Side-chain replacements in a nanobody directed at a DUF2442 protein

The surface that this nanobody covers is mostly one helical stretch of its target, a DUF2442 domain-containing protein from Bacillales, together with neighbouring loop and strand residues. Leucines, isoleucines and a tryptophan make much of it hydrophobic, while glutamates, lysines and a serine offer polar partners. All structures and binding outcomes described here are computed, not measured.

Target sequence: MREILKARPLPILDGWLICEFDNGEKRLVDIKPSMEGVLEKLHNPEEFKKVYIDKDAGTVAWPEDLHIDPDTLYSRGIEIKEVEILSKSYNELKQSDEWKDIV

Starting nanobody sequence: QLQLVESGGGLVQAGGSMRLSCAASGSIANDIVGWHRQAPGKQRELVAAIFKSLAGADDSVKGRFTISRDNTKNTVYLQMNSLKVEDTAVYYCARVDFDEGAKRYWGQGTQVTVSS

Backbone model:
Amino acid sequence: MREILKARPLPILDGWLICEFDNGEKRLVDIKPSMEGVLEKLHNPEEFKKVYIDKDAGTVAWPEDLHIDPDTLYSRGIEIKEVEILSKSYNELKQSDEWKDIV
Amino acid sequence: QLQLVESGGGLVQAGGSMRLSCAASGSIANDIVGWHRQAPGKQRELVAAIFKSLAGADDSVKGRFTISRDNTKNTVYLQMNSLKVEDTAVYYCARVDFDEGAKRYWGQGTQVTVSS
């Protein structure tokens, strides 16, 4: 069973996380297939961004004890070099937009 | 199955420019599209990628290569400027289709040859 050590929202794809697993792999995971029932509120970006690591469960969680099975996320997860390049470009543009708002 | 066809390659002098095209037979609006290249004896390497309006290039070609798209033509472009002999390679476009399990699908490739 895999454990997730770190996770954060992927800036270029809504409803995606970048997850770091206990085997050292970083995988991109689409959370949208899991957004049903009690997790349906995660379609709202403001709720989605509240993701954190529940160290006892070894997986991602959202407020009110909402968890997703880490093995499901590992098997669904992908590694994409294109996303690495795009994420770098997104971070540069976000900082530029902040400066444009000031200017 | 969605087809990708690269075009625009050929022979160019060092310092010159060239634009490659990757035409898709259907919509690629929800795909990540990348340009890769493979020089003789080397592994295929990613040079640029685009998703919707967000584009980026690998550090090795940043400032010289620009990726862009025209969704009305289902086409992705690679503008290559200040070409060097080291840019000689077969250039492939590829898409990552997140609706189909995030598989990468390749075109046939177009040869770019930069002469000194």

Residues are numbered sequentially along each chain, not by an antibody scheme. At the start, the target's Glu82 forms a hydrogen bond with binder His36 and a salt bridge with binder Arg104. The binder's CDR2 loop lies against target Leu13, Leu86, Ser89 and Tyr90, and its CDR3 loop reaches Leu13, Trp16, Ile78 and Ile80. Each round makes replacements in the best binder so far, called the template, and is judged against it.

Round 1 puts lysine in place of Ile32, a CDR1 residue resting on target Glu82 and Leu86. Predicted binding is greatly reduced, and no reliable bound structure emerges. Although lysine could in principle pair with the glutamate, the cost of burying its charge beside a leucine probably dominates.

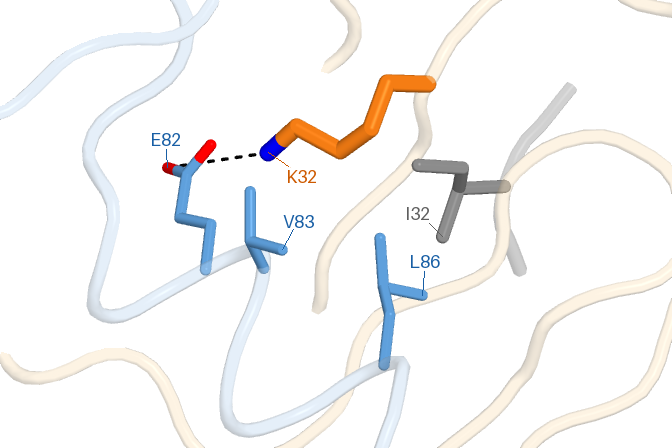
Lysine in place of Ile32, with the old side chain gray, the new one orange, and target Glu82, Val83 and Leu86 blue. Each close-up shows one of several predicted models, with close polar atoms joined by dashes; the text follows the consensus of the predictions, so the two can differ.

Round 2 combines leucine in place of Ile32 with two CDR2 replacements, asparagine in place of Ile50 and serine in place of Gly56. Ile32 lies against target Leu86, which the other two only graze. The set is predicted to be harmless but no advance, and the template stays. Leu32 keeps both of isoleucine's partners and Ser56 settles on target Ile85 and Leu86, while binder Leu54 loses some packing. Gains and losses may cancel.

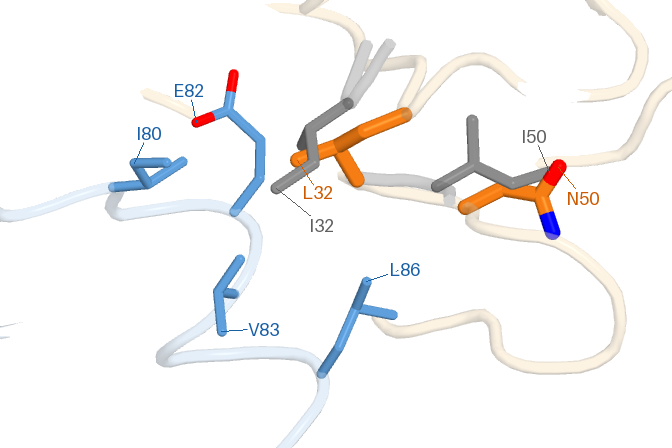
Leucine in place of Ile32 and asparagine in place of Ile50, with target Ile80, Glu82, Val83 and Leu86.

Round 3 tries methionine in place of Ala49, whose methyl group in CDR2 meets target Glu82 and Leu86. Predicted affinity decreases sharply, and the binder cannot be placed with confidence. There is probably too little room here for a long side chain.

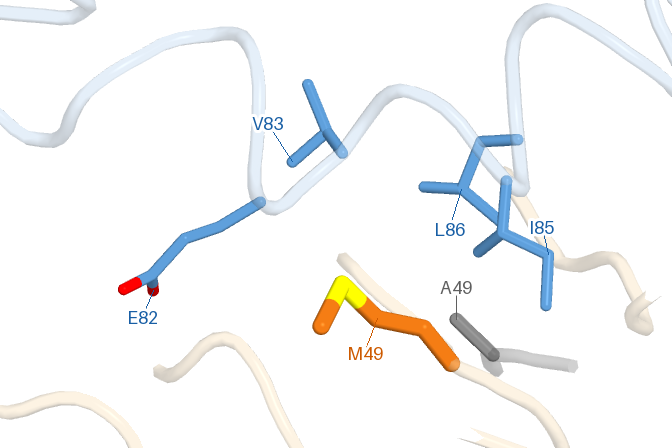
Methionine in place of Ala49, beside target Glu82, Val83, Ile85 and Leu86.

Round 4 has glycine in place of Phe51, isoleucine in place of Leu54 and arginine in place of Phe98. In CDR2, Phe51 touches target Leu13, and Leu54 touches Leu86, Ser89 and Tyr90. In CDR3, Phe98 covers target Leu13, Trp16 and Ile80. The variant is far inferior by the score and has no dependable bound arrangement. Removing a ring and bringing charge onto a hydrophobic patch are both plausible causes, but the round cannot apportion blame.

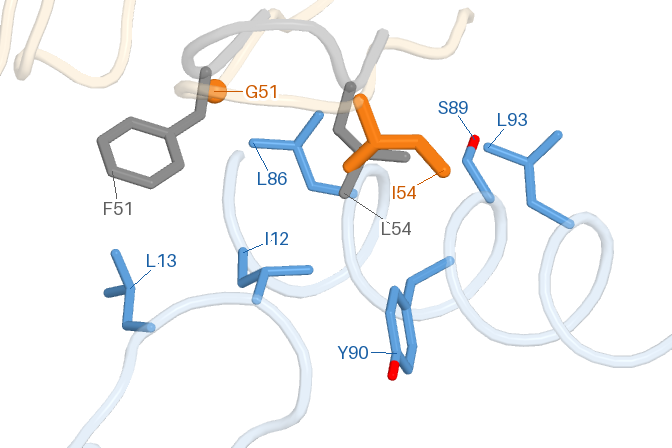
Isoleucine in place of Leu54 and glycine in place of Phe51, laid onto the template's pose near target Ile12, Leu13, Leu86, Ser89 and Tyr90.

Round 5 sets leucine in place of Asp58, a CDR2 residue that only brushes target Ile85. Predicted binding is essentially unchanged, so the template is retained. The leucine makes equally little contact, which suggests that the position is peripheral.

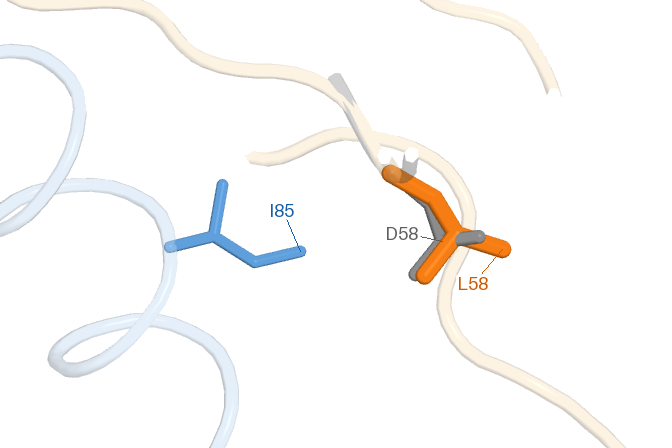
Leucine in place of Asp58, near target Ile85.

Round 6 puts methionine in place of Phe98, over target Leu13, Trp16 and Ile80. Predicted affinity increases greatly, and the variant becomes the template. Met98 touches the same residues, while binder Ile32 and Ala102 lose their packing on target Leu86 and Ile78, respectively. The contacts alone do not explain the gain, though a flexible hydrophobic chain may fit this patch better than a rigid ring.

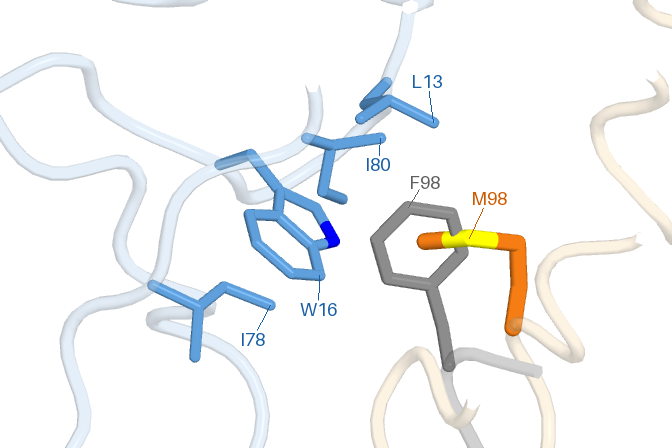
Methionine in place of Phe98, with target Leu13, Trp16, Ile78 and Ile80.

Round 7 brings valine in place of Phe51, isoleucine in place of Leu54 and tryptophan in place of Gly56. Phe51 meets target Leu13, Leu54 now reaches target Ile12 as well as the helix, and Gly56 skims the helix. The combination is predicted to be very harmful, leaving the binder's position uncertain. The lost ring, altered branching or added bulk could each contribute.

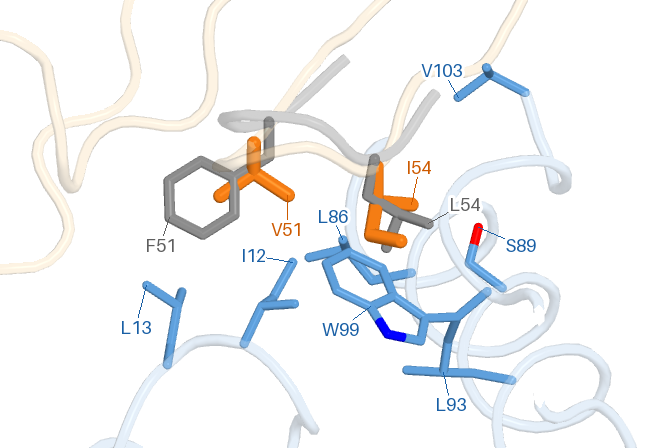
Isoleucine in place of Leu54 and valine in place of Phe51, with target Ile12, Leu13, Leu86, Ser89 and Leu93.

Round 8 tests tyrosine in place of Ala57, which has marginal contact from CDR2 with target Ile85. Predicted binding is reduced. The ring scarcely engages Ile85, although binder Ala49 gains contact with that residue and binder Val96 with target Glu82. These contacts do not account for the decline.

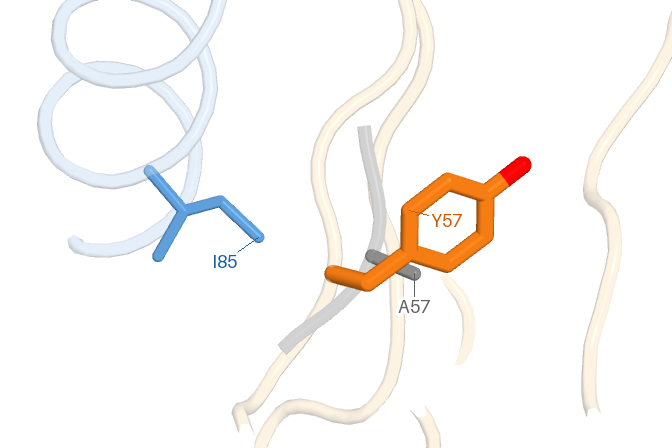
Tyrosine in place of Ala57, near target Ile85.

Round 9 joins isoleucine in place of Leu54, isoleucine in place of Ala102 and glutamate in place of Arg104. Leu54 spans target Ile12, Leu86, Ser89 and Tyr90, Ala102 grazes Ile78 and Ile80, and Arg104 pairs with Glu82. The result is inferior by the score. Ile102 packs against target Trp16, Ile78 and Ile80, but Ile54 keeps only Leu86, and Glu104 faces the like charge of Glu82. Repulsion and lost packing together may outweigh the new contacts.

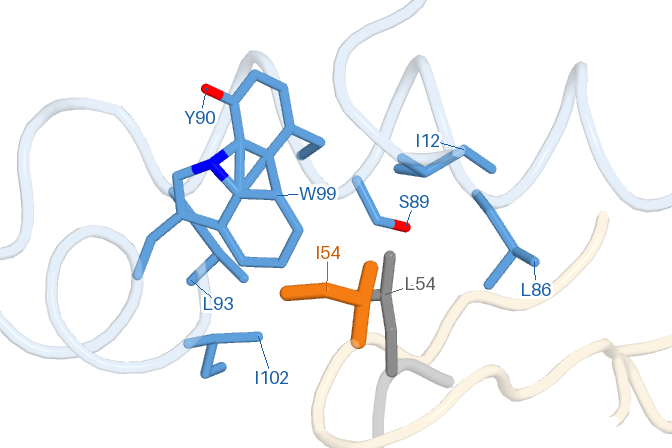
Isoleucine in place of Leu54, with target Ile12, Leu86, Ser89, Tyr90 and Leu93.

Round 10 alters CDR3, with isoleucine in place of Val96, leucine in place of Met98 and glycine in place of Ala102. Met98 covers target Leu13, Trp16 and Ile80, whereas Val96 and Ala102 hardly reach Ile80. Predicted binding is improved, and all three replacements enter the template. Ile96 rests on target Ile80 and Glu82, Leu98 keeps Leu13 and Trp16, and Gly102 makes little contact. Binder Ile32 also gains target Leu13. Ile96 and Leu98 may share the patch more effectively, though no replacement is tested alone.

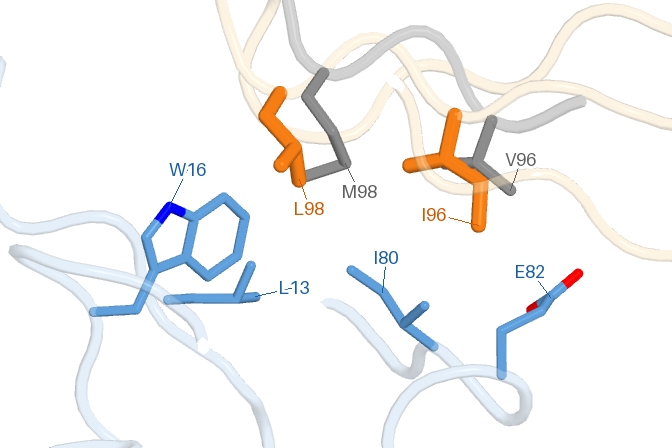
Leucine in place of Met98 and isoleucine in place of Val96, with target Leu13, Trp16, Ile80 and Glu82.

Round 11 examines valine in place of Phe51, the ring against target Leu13. Predicted affinity decreases. Val51 touches target Leu13 and Leu86, and binder Ile32 trades Leu13 for Leu86. Other contacts appear nearby, but they apparently do not compensate for the ring.

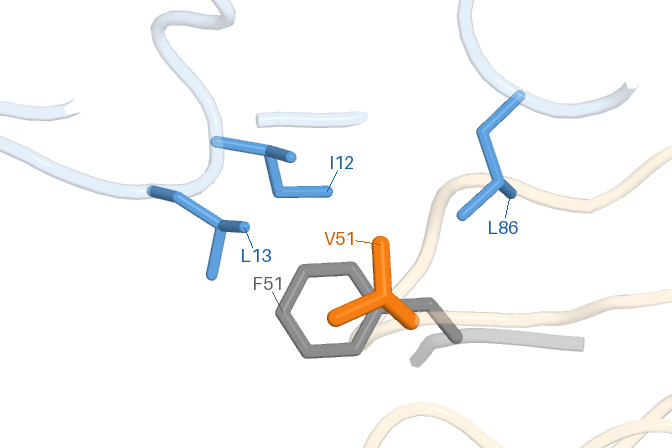
Valine in place of Phe51, with target Ile12, Leu13 and Leu86.

Round 12 probes the same contact with leucine in place of Phe51. This replacement is predicted to be harmful. Leu51 reaches target Ile12, Leu13 and Leu86, and binder Ile32 again gives up Leu13. Shape seems to matter more here than the number of neighbours.

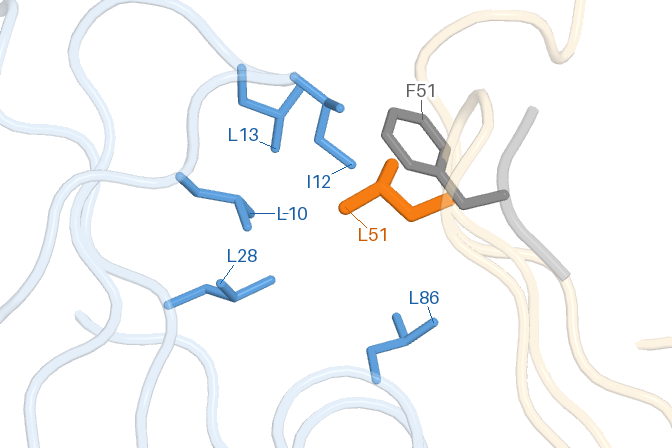
Leucine in place of Phe51, among target Leu10, Ile12, Leu13, Leu28 and Leu86.

Round 13 puts tyrosine in place of Phe51, again opposite target Leu13. The variant is superior by the score and becomes the template. Tyr51 keeps that contact and adds no other. The series suggests a preference for an aromatic ring, but the contacts leave the benefit of the hydroxyl unexplained.

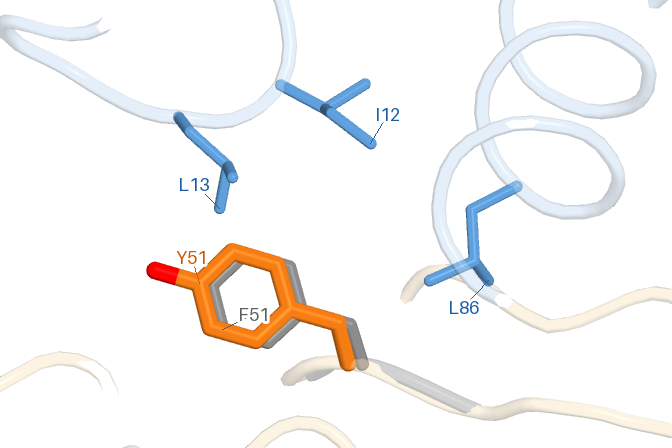
Tyrosine in place of Phe51, with target Ile12, Leu13 and Leu86.

Round 14 tries tryptophan in place of Leu54, which nestles among target Ile12, Leu86, Ser89 and Tyr90. Predicted binding is reduced. Trp54 retains only Ile12 and Tyr90, probably because the broad ring cannot sit where leucine does.

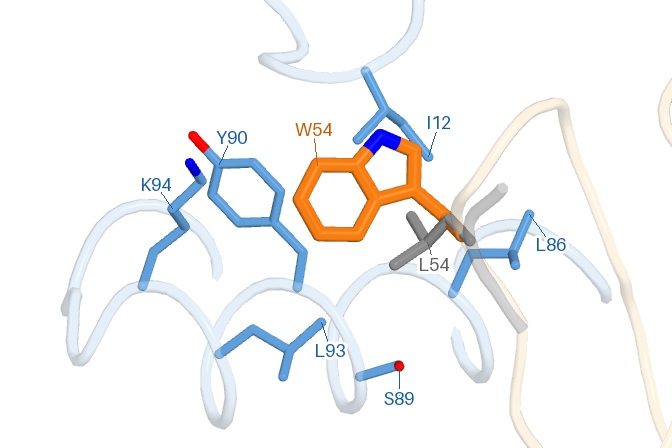
Tryptophan in place of Leu54, with target Ile12, Leu86, Ser89, Tyr90, Leu93 and Lys94.

Round 15 sets glutamate in place of Leu54, among the same neighbours. Predicted affinity decreases. Glu54 packs only against target Tyr90, and the backbone hydrogen bond from binder Ala55 to target Ser89 disappears. A carboxylate is likely a poor match for this largely nonpolar site.

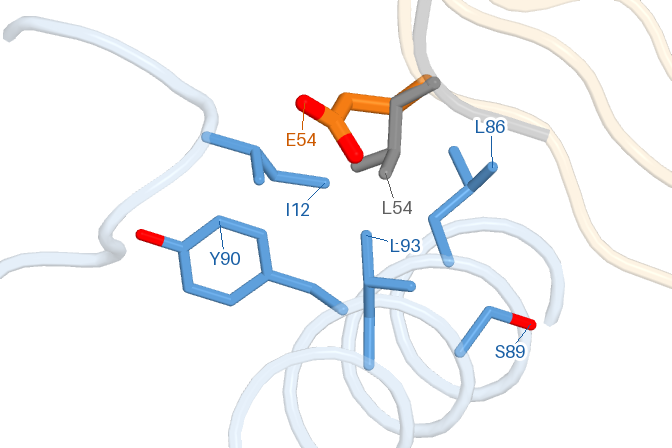
Glutamate in place of Leu54, with target Ile12, Leu86, Ser89, Tyr90 and Leu93.

Round 16 introduces tyrosine in place of Ala55, tyrosine in place of Gly56 and phenylalanine in place of Gly101. Ala55 bonds to target Ser89, Gly56 skims the helix, and Gly101 in CDR3 brushes target Trp16 and Ile78. Predicted binding is greatly reduced. The backbone bond survives, Tyr56 meets target Ile85, Lys88 and Ser89, and Phe101 meets Pro33 and Arg76. However, binder Ile32 loses target Leu13, and binder Lys62 loses its salt bridge to target Glu92. The combined bulk may shift the binder out of position.

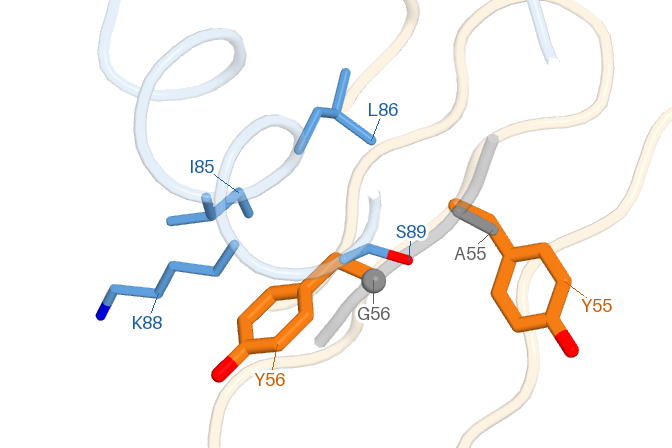
Tyrosines in place of Gly56 and Ala55, with target Ile85, Leu86, Lys88 and Ser89.

The best design overall is the template from round 13, which differs from the start by carrying Tyr51, Ile96, Leu98 and Gly102. Its predicted binding is greatly improved over the start, and its interface is modelled with confidence.

Final nanobody sequence: QLQLVESGGGLVQAGGSMRLSCAASGSIANDIVGWHRQAPGKQRELVAAIYKSLAGADDSVKGRFTISRDNTKNTVYLQMNSLKVEDTAVYYCARIDLDEGGKRYWGQGTQVTVSS

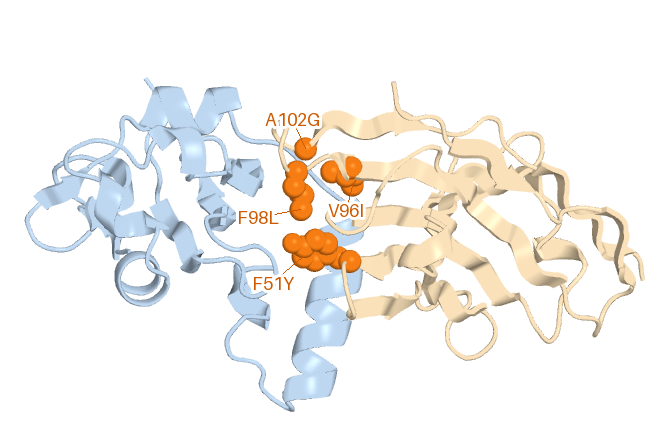
The whole final complex, with the target pale blue, the binder pale orange and the side chains that differ from the start as orange spheres.

The predictions favor a binder that covers this target's hydrophobic surface with closely fitting side chains. They favor an aromatic residue at binder position 51, preferably tyrosine, against target Leu13, and leucine at 54 among target Ile12, Leu86, Ser89 and Tyr90. Over target Leu13, Trp16 and Ile80, they favor nonaromatic hydrophobic residues: methionine at 98 or, better, Leu98 together with Ile96 and Gly102. Binder Ile32, Leu46 and the small Ala49 complete the packing around target Glu82.

The favored design also keeps its polar pairs, with binder His36 and Arg104 meeting target Glu82, binder Asp59 and Lys62 meeting target Lys88 and Glu92, and the backbone of binder Ala55 meeting target Ser89. The predictions argue against charge at binder positions 32 and 54, bulky replacements at 49, 54 and 57, and loss of the ring at 51. Less certainly, since these are tested only in combination, they disfavor arginine at 98, glutamate at 104 and large rings at 55, 56 and 101.